# Mutating a minibinder against Brevibacillus cytochrome c

The starting design is a 71-residue, three-helix minibinder that rests against a short helical stretch and neighboring loops of cytochrome c from Brevibacillus.

Starting design: SEEEFEEVLAESLEEYEPKWVRRMRRLGGYSPQNEAMFKPIFRGAFRRIYRRVGSARRARRVLRRLLAPRF

Target: MKVVAPLLLAVMWTFPSQEVGDSAKAELAYRNNCMICHGPALEGGFGPALSHVGSRKTKAQIVRQIQNGGVLMPAFRTQLDAGTIQVLAEWLFAKK

Co-folded model of the target and the binder:
């Protein structure tokens, strides 16, 4: 009985907010930072389409692209925290 | 020179901003906030090319080449 209570508290500290917010966090970050160039439905514009980006790049490649930018794309390593970049990259990687 | 950079940048922005506005209105993504964000993004892209090629006129040619399939 007493041993179970400490274990449950530790589990609660490590889980709830990250799982619930990740997809919504990624979608918000996309709308606020990426949509102006990549389009409201990932269809492209000033930047390339991202609707199949997960078939072209690994998650790590997407993270580096967001962090460092490119010739036409600004770098985001100072505008977005690392956690936000990770969830955004995971969300984009799922676009096959 | 910085004067040449600003002149060529302004000409390039005048060329592409209306195209971007038309695209975003068609796609449902236009807002005044997004247009205000477009200008510094465009300037940053132009500056990155300029730093690599050393000439504003060459940077404009490179930018036109990169944007041609998109507009």
């Amino acid at each position: 009985m007493k041993v179970v209570a400490p274990l449950l508290l530790a589990v609660m500290w490590t889980f709830p907010s990250q799982e619930v917010g990740d997809s919504a966090k990624a979608e918000l970050a996309y709308r606020n930072n990426c949509m102006i160039c990549h389009g409201p439905a990932l269809e492209g514009g000033f930047g390339p389409a991202l609707s199949h980006v997960g078939s072209r790049k690994t998650k790590a490649q997407i993270v580096r692209q967001i962090q460092n930018g490119g010739v036409l794309m600004p770098a985001f390593r100072t505008q977005l925290d690392a956690g936000t970049i990770q969830v955004l990259a995971e969300w984009l990687f799922a676009k096959k | 020179s910085e004067e040449e950079f600003e002149e060529v940048l302004a000409e390039s922005l005048e060329e592409y901003e209306p195209k971007w506005v038309r695209r975003m209105r068609r796609l449902g993504g236009y807002s005044p906030q997004n247009e205000a964000m477009f200008k510094p993004i465009f300037r940053g892209a132009f500056r990155r090319i300029y730093r690599r090629v050393g000439s504003a006129r060459r940077a404009r040619r490179v930018l036109r080449r990169l944007l041609a399939p998109r507009f």

Binder F38, F42, A45, L67 and F71 surround target F46, while binder W20 and R48 form hydrogen bonds to the target's backbone. All structures and binding changes here are predicted by computation, with no measurement to confirm them. Each mutant is built from and compared with the template, the best design so far.

## L to K at position 27, E to R at 35, I to L at 49

Do these mutations improve predicted binding, or are they a liability? They improve it, and this mutant becomes the template.

Binder K27 keeps leucine's contacts with target P40 and E43, plausibly adding attraction to the glutamate. Binder L49 still meets target V71, and position 35 makes no lasting contact. Binder R52 and L63 newly reach target V71 and L72, respectively. No single mutation can take the credit.

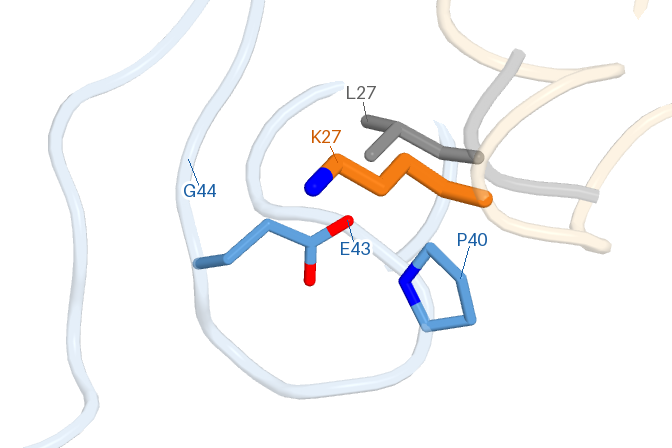
L to K at position 27 beside target P40, E43 and G44, with the old side chain gray, the new orange and the target blue. These views use one predicted model apiece and draw its polar contacts as dashes; the description keeps to bonds found in a majority of the models.

## G to V at position 28

Is this mutation likely to hurt the interaction? Yes, severely: no reliable binding arrangement is predicted. Binder G28 lies in a loop and only grazes target P40. Branched valine may not suit the backbone angles that glycine permits.

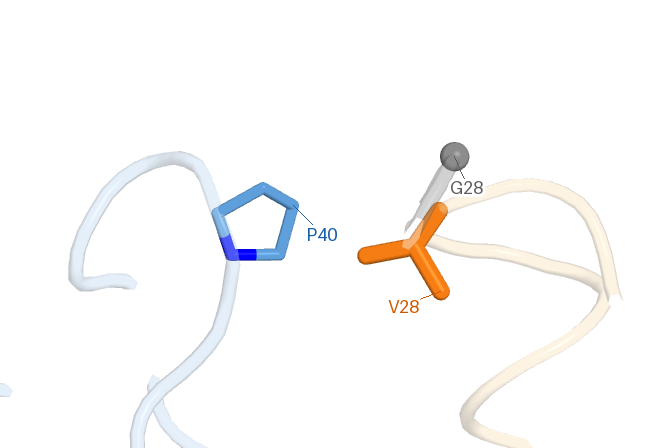
G to V at position 28 near target P40.

## L to M at position 49, R to N at 52, L to K at 63

Does this combination damage binding? It does; predicted binding suffers greatly, leaving the binder's placement uncertain. In the template, these side chains cover target V71 and L72. Putting a charge beside that hydrophobic patch may be costly, though any of the mutations could contribute.

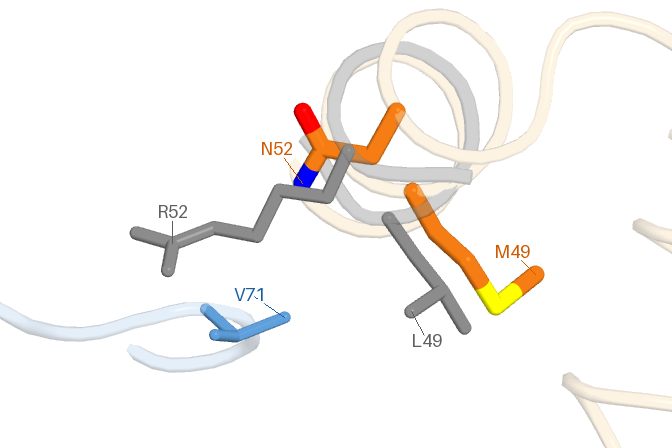
L to M at position 49 and R to N at 52 near target V71.

## R to I at position 48

What is the impact on binding strength? It is predicted to fall sharply, with no dependable complex. Binder R48, on helix 2, hydrogen-bonds to the backbone of target G70 and V71. Isoleucine's side chain cannot do that, which probably explains the loss.

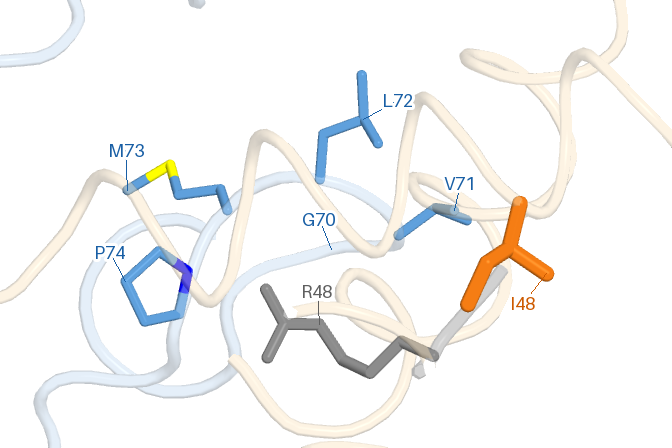
R to I at position 48, overlaid on the template's pose, beside target G70 through P74.

## W to L at position 20, R to E at 23, R to S at 70

Are these mutations an improvement or a liability? They are a predicted liability.

Binder L20 still touches target I36 but loses tryptophan's hydrogen bond to its backbone. Binder E23 lets go of target G44 and G45, perhaps repelled by nearby target E43. Binder S70 bonds to the backbone of target G45, but arginine spans target G45 through P48. Gains elsewhere, including a salt bridge from binder K27 to target E43, do not compensate.

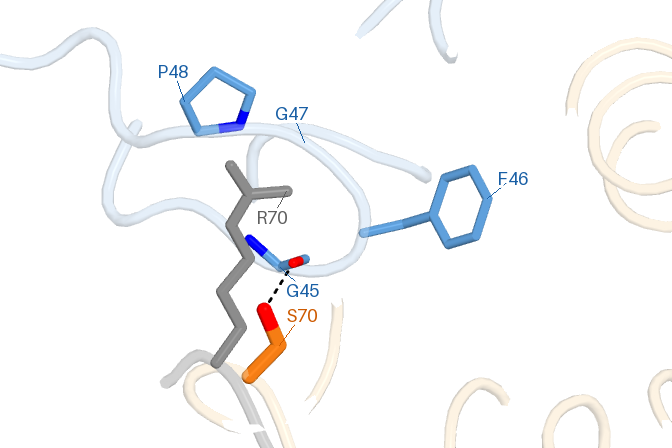
R to S at position 70 beside target G45 through P48.

## K to V at position 27

Would you expect valine here to hurt the interaction? It likely does. On helix 1, binder V27 retains target P40 but loses target E43, suggesting that lysine's reach or charge is useful.

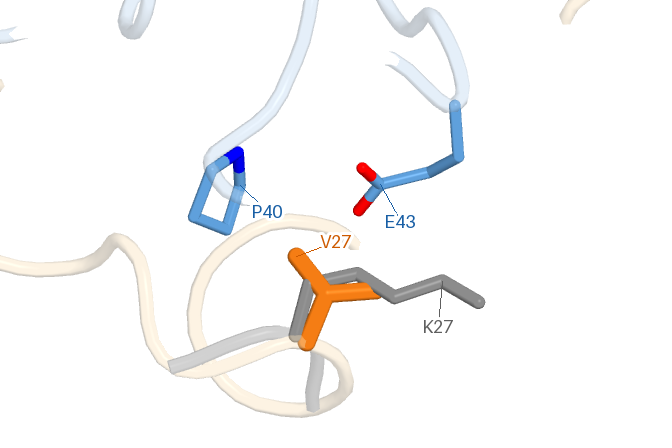
K to V at position 27 beside target P40 and E43.

## G to Q at position 28, F to I at 38, A to M at 45

Does binding suffer with this set? It does, heavily, and the prediction finds no convincing fit. Binder G28 skims target P40, while binder F38 and A45 lie against target F46, with the alanine also touching target L72. Loop strain, lost aromatic packing and crowding are all possible causes.

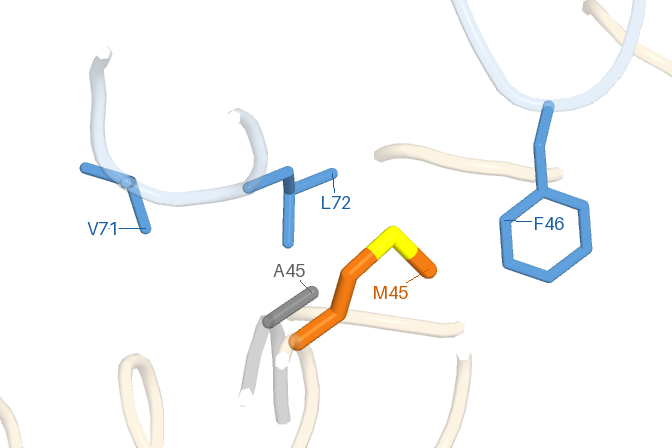
A to M at position 45 near target F46, V71 and L72.

## M to V at position 37

How does this mutation affect binding strength? Predicted strength decreases. Binder M37, on helix 2, only brushes target N32 and I36, whereas valine settles against that isoleucine. The contacts do not explain the decline.

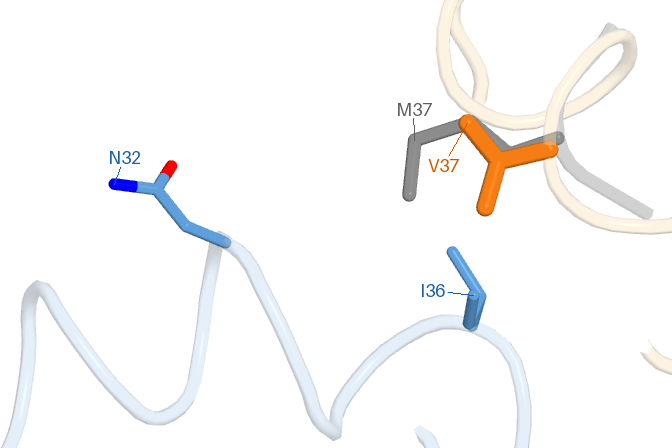
M to V at position 37 beside target N32 and I36.

## W to P at position 20, R to S at 23, L to E at 63

Does this trio help binding or hinder it? It is predicted to hinder it badly, yielding no trustworthy placement. Binder W20 and R23 normally bond to the backbone of target I36 and G44, and binder L63 covers target L72. Proline may disrupt helix 1, serine may fall short, and glutamate is a poor partner for leucine.

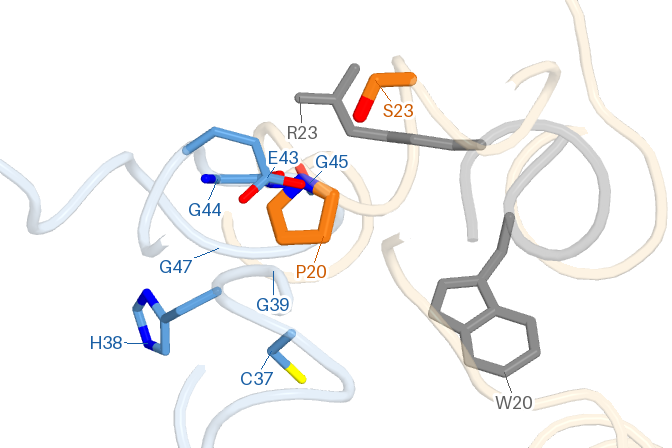
W to P at position 20 and R to S at 23, overlaid on the template's pose, near target C37, E43 and G44.

## L to F at position 63, R to W at 70, F to I at 71

Are these mutations likely to hurt? Yes, greatly; the modelled binder has no clear seat. In the template, binder L63 meets target L72, while binder R70 and F71 line the loop around target F46, with arginine bonding to its backbone. The replacements may fit these surfaces poorly, but their effects cannot be separated.

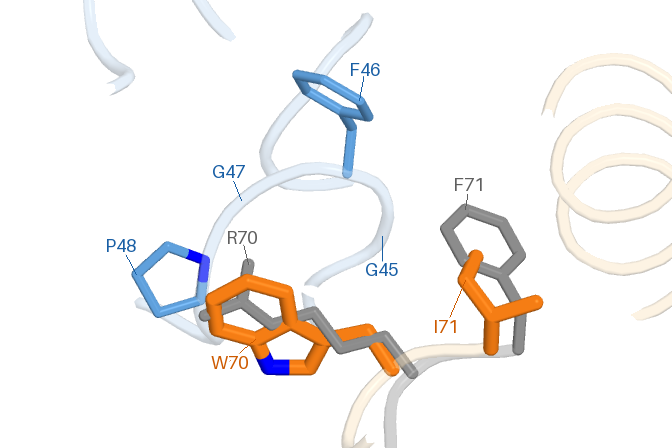
R to W at position 70 and F to I at 71 beside target G45 through P48.

## R to F at position 23, K to A at 27, L to I at 67

Do these mutations damage binding? They do; predicted binding suffers. Binder F23 spreads over target G39 and E43 through G45 but loses the hydrogen bond to target G44. Binder A27 gives up target E43, while binder I67 keeps target F46. Extra packing may be a poor trade for polar contacts here.

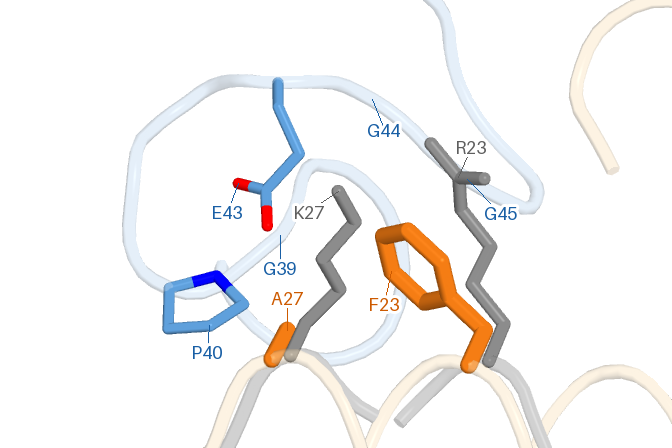
R to F at position 23 and K to A at 27 near target P40, E43 and G44.

## R to H at position 23

What does histidine here do to binding strength? Predicted strength increases, making this mutant the template. Binder H23 preserves the backbone bond to target G44 and adds packing and a hydrogen bond with target E43, a likely source of the gain. Binder M24 also picks up target P40.

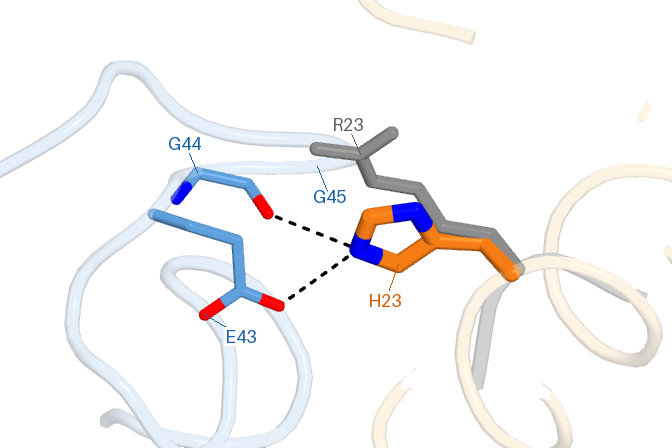
R to H at position 23 beside target E43, G44 and G45.

## K to A at position 27, G to A at 29, K to S at 39

Is this combination a benefit or a liability? Neither; it is predicted to be roughly neutral, so the template stays.

Binder A27 loses target E43, and binder M24 loses target M35 and P40. Binder A29 now rests on those last two, which glycine only brushes, possibly offsetting the losses. Binder position 39 has no persistent contact either way.

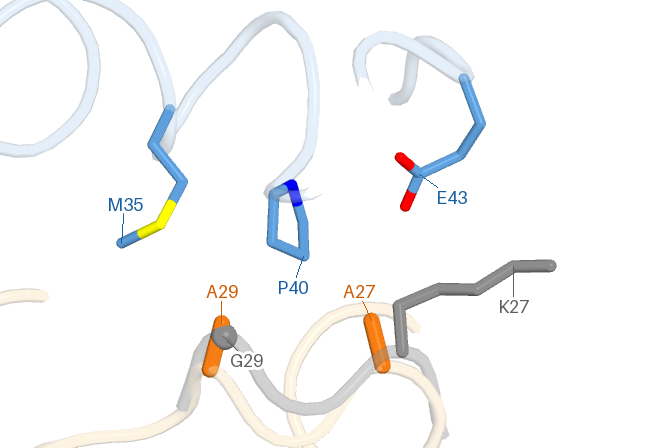
K to A at position 27 and G to A at 29 near target M35, P40 and E43.

## I to E at position 41, L to P at 49, R to G at 52

Should we expect these mutations to hurt? Yes, the predicted loss is large, and no credible complex emerges. Binder I41 ordinarily covers target I36, and binder L49 and R52 cover target V71. Glutamate may bury a charge, while proline and glycine could destabilize helix 2.

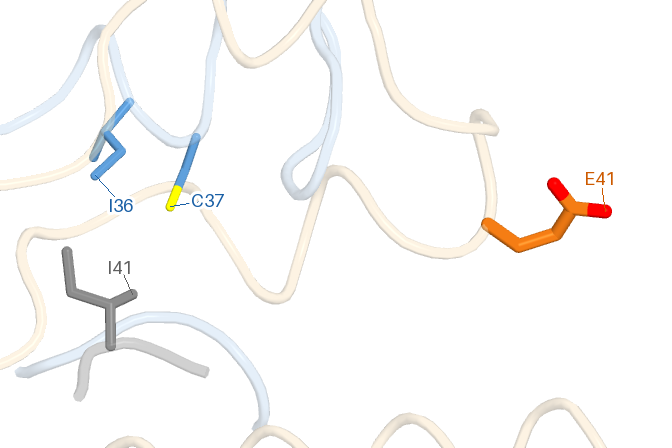
I to E at position 41, overlaid on the template's pose, near target I36 and C37.

## E to A at position 14, M to K at 37, P to G at 69

Does this set damage binding? It doesn't; predicted binding improves greatly, and the mutant becomes the template.

Binder position 37 trades packing against target I36 for a hydrogen bond to the backbone of target N32, which suits lysine's long reach and terminal amine. Binder positions 14 and 69 make no lasting contact before or after, and binder R48 loses a backbone bond to target L72. The new bond may explain the gain, but lysine is not tested alone.

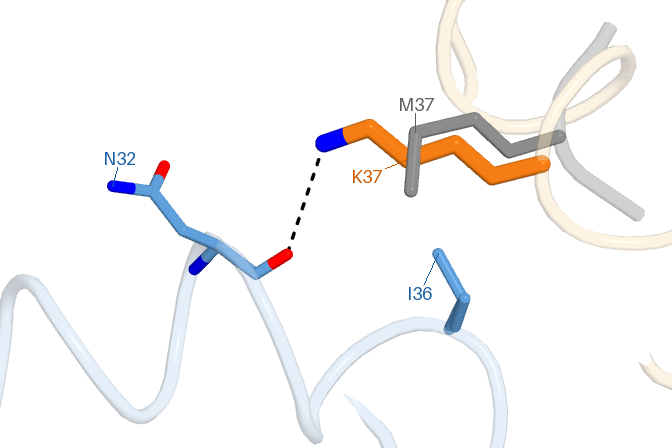
M to K at position 37 beside target N32 and I36.

## A to W at position 45

How does binding strength respond? It drops steeply in the prediction. Binder W45 still touches target F46 and L72, but its bulk seems to shift the interface. Despite some new contacts elsewhere, binder H23 loses its bond to target G44, and binder N34 and L49 lose target I36 and V71, respectively.

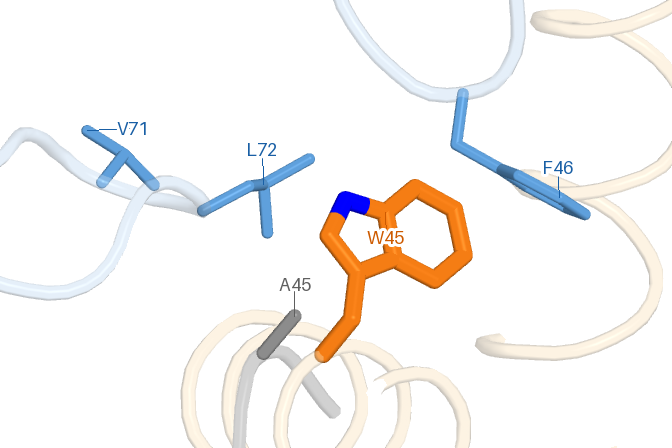
A to W at position 45 beside target F46, V71 and L72.

## H to R at position 23, K to A at 27, N to T at 34

Do these mutations improve binding, or are they a liability? They are a major predicted liability. Binder R23 bonds to the backbone of target E43 and G44, but histidine's bond to the glutamate side chain is gone. Binder A27 also loses target E43, binder T34 scarcely reaches target I36, and binder M24 leaves target P40. These losses probably add up.

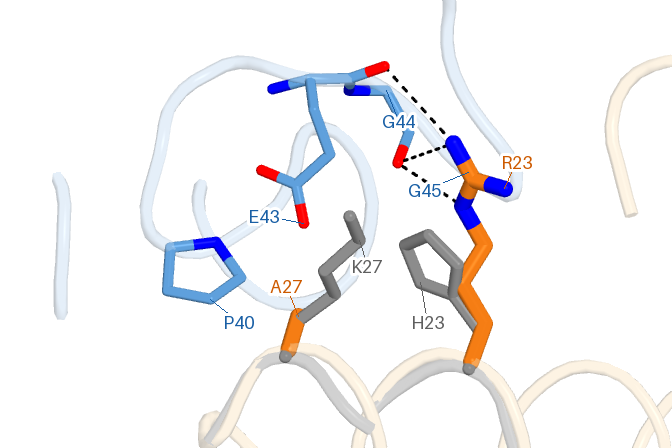
H to R at position 23 and K to A at 27 near target P40, E43, G44 and G45.

## The final design and what this target wants

The best design, predicted to bind far better than the start, carries E to A at position 14, R to H at 23, L to K at 27, E to R at 35, M to K at 37, I to L at 49 and P to G at 69.

Final design: SEEEFEEVLAESLAEYEPKWVRHMRRKGGYSPQNRAKFKPIFRGAFRRLYRRVGSARRARRVLRRLLAGRF

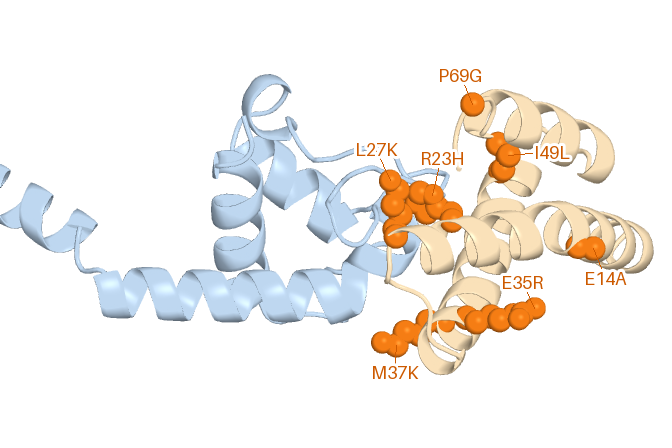
The final complex, with the target pale blue, the binder pale orange and mutated side chains as orange spheres.

The predictions favor a hydrophobic center: binder F38, F42, L67 and F71 around target F46, binder I41 on target I36, and binder L49, L63 and L66 over target V71 and L72. Around it, they favor hydrogen-bond donors that reach the target's backbone: binder W20, H23, K37, R48 and R70. Binder H23 and K27 also engage target E43, although one combination replaces that lysine at little cost.

Single mutations argue against tryptophan in place of the binder's small A45, valine at 27, 28 or 37, and isoleucine at 48. With less certainty, since the mutations come in groups, the predictions also disfavor prolines within helices and new charges at hydrophobic binder positions 41 and 63.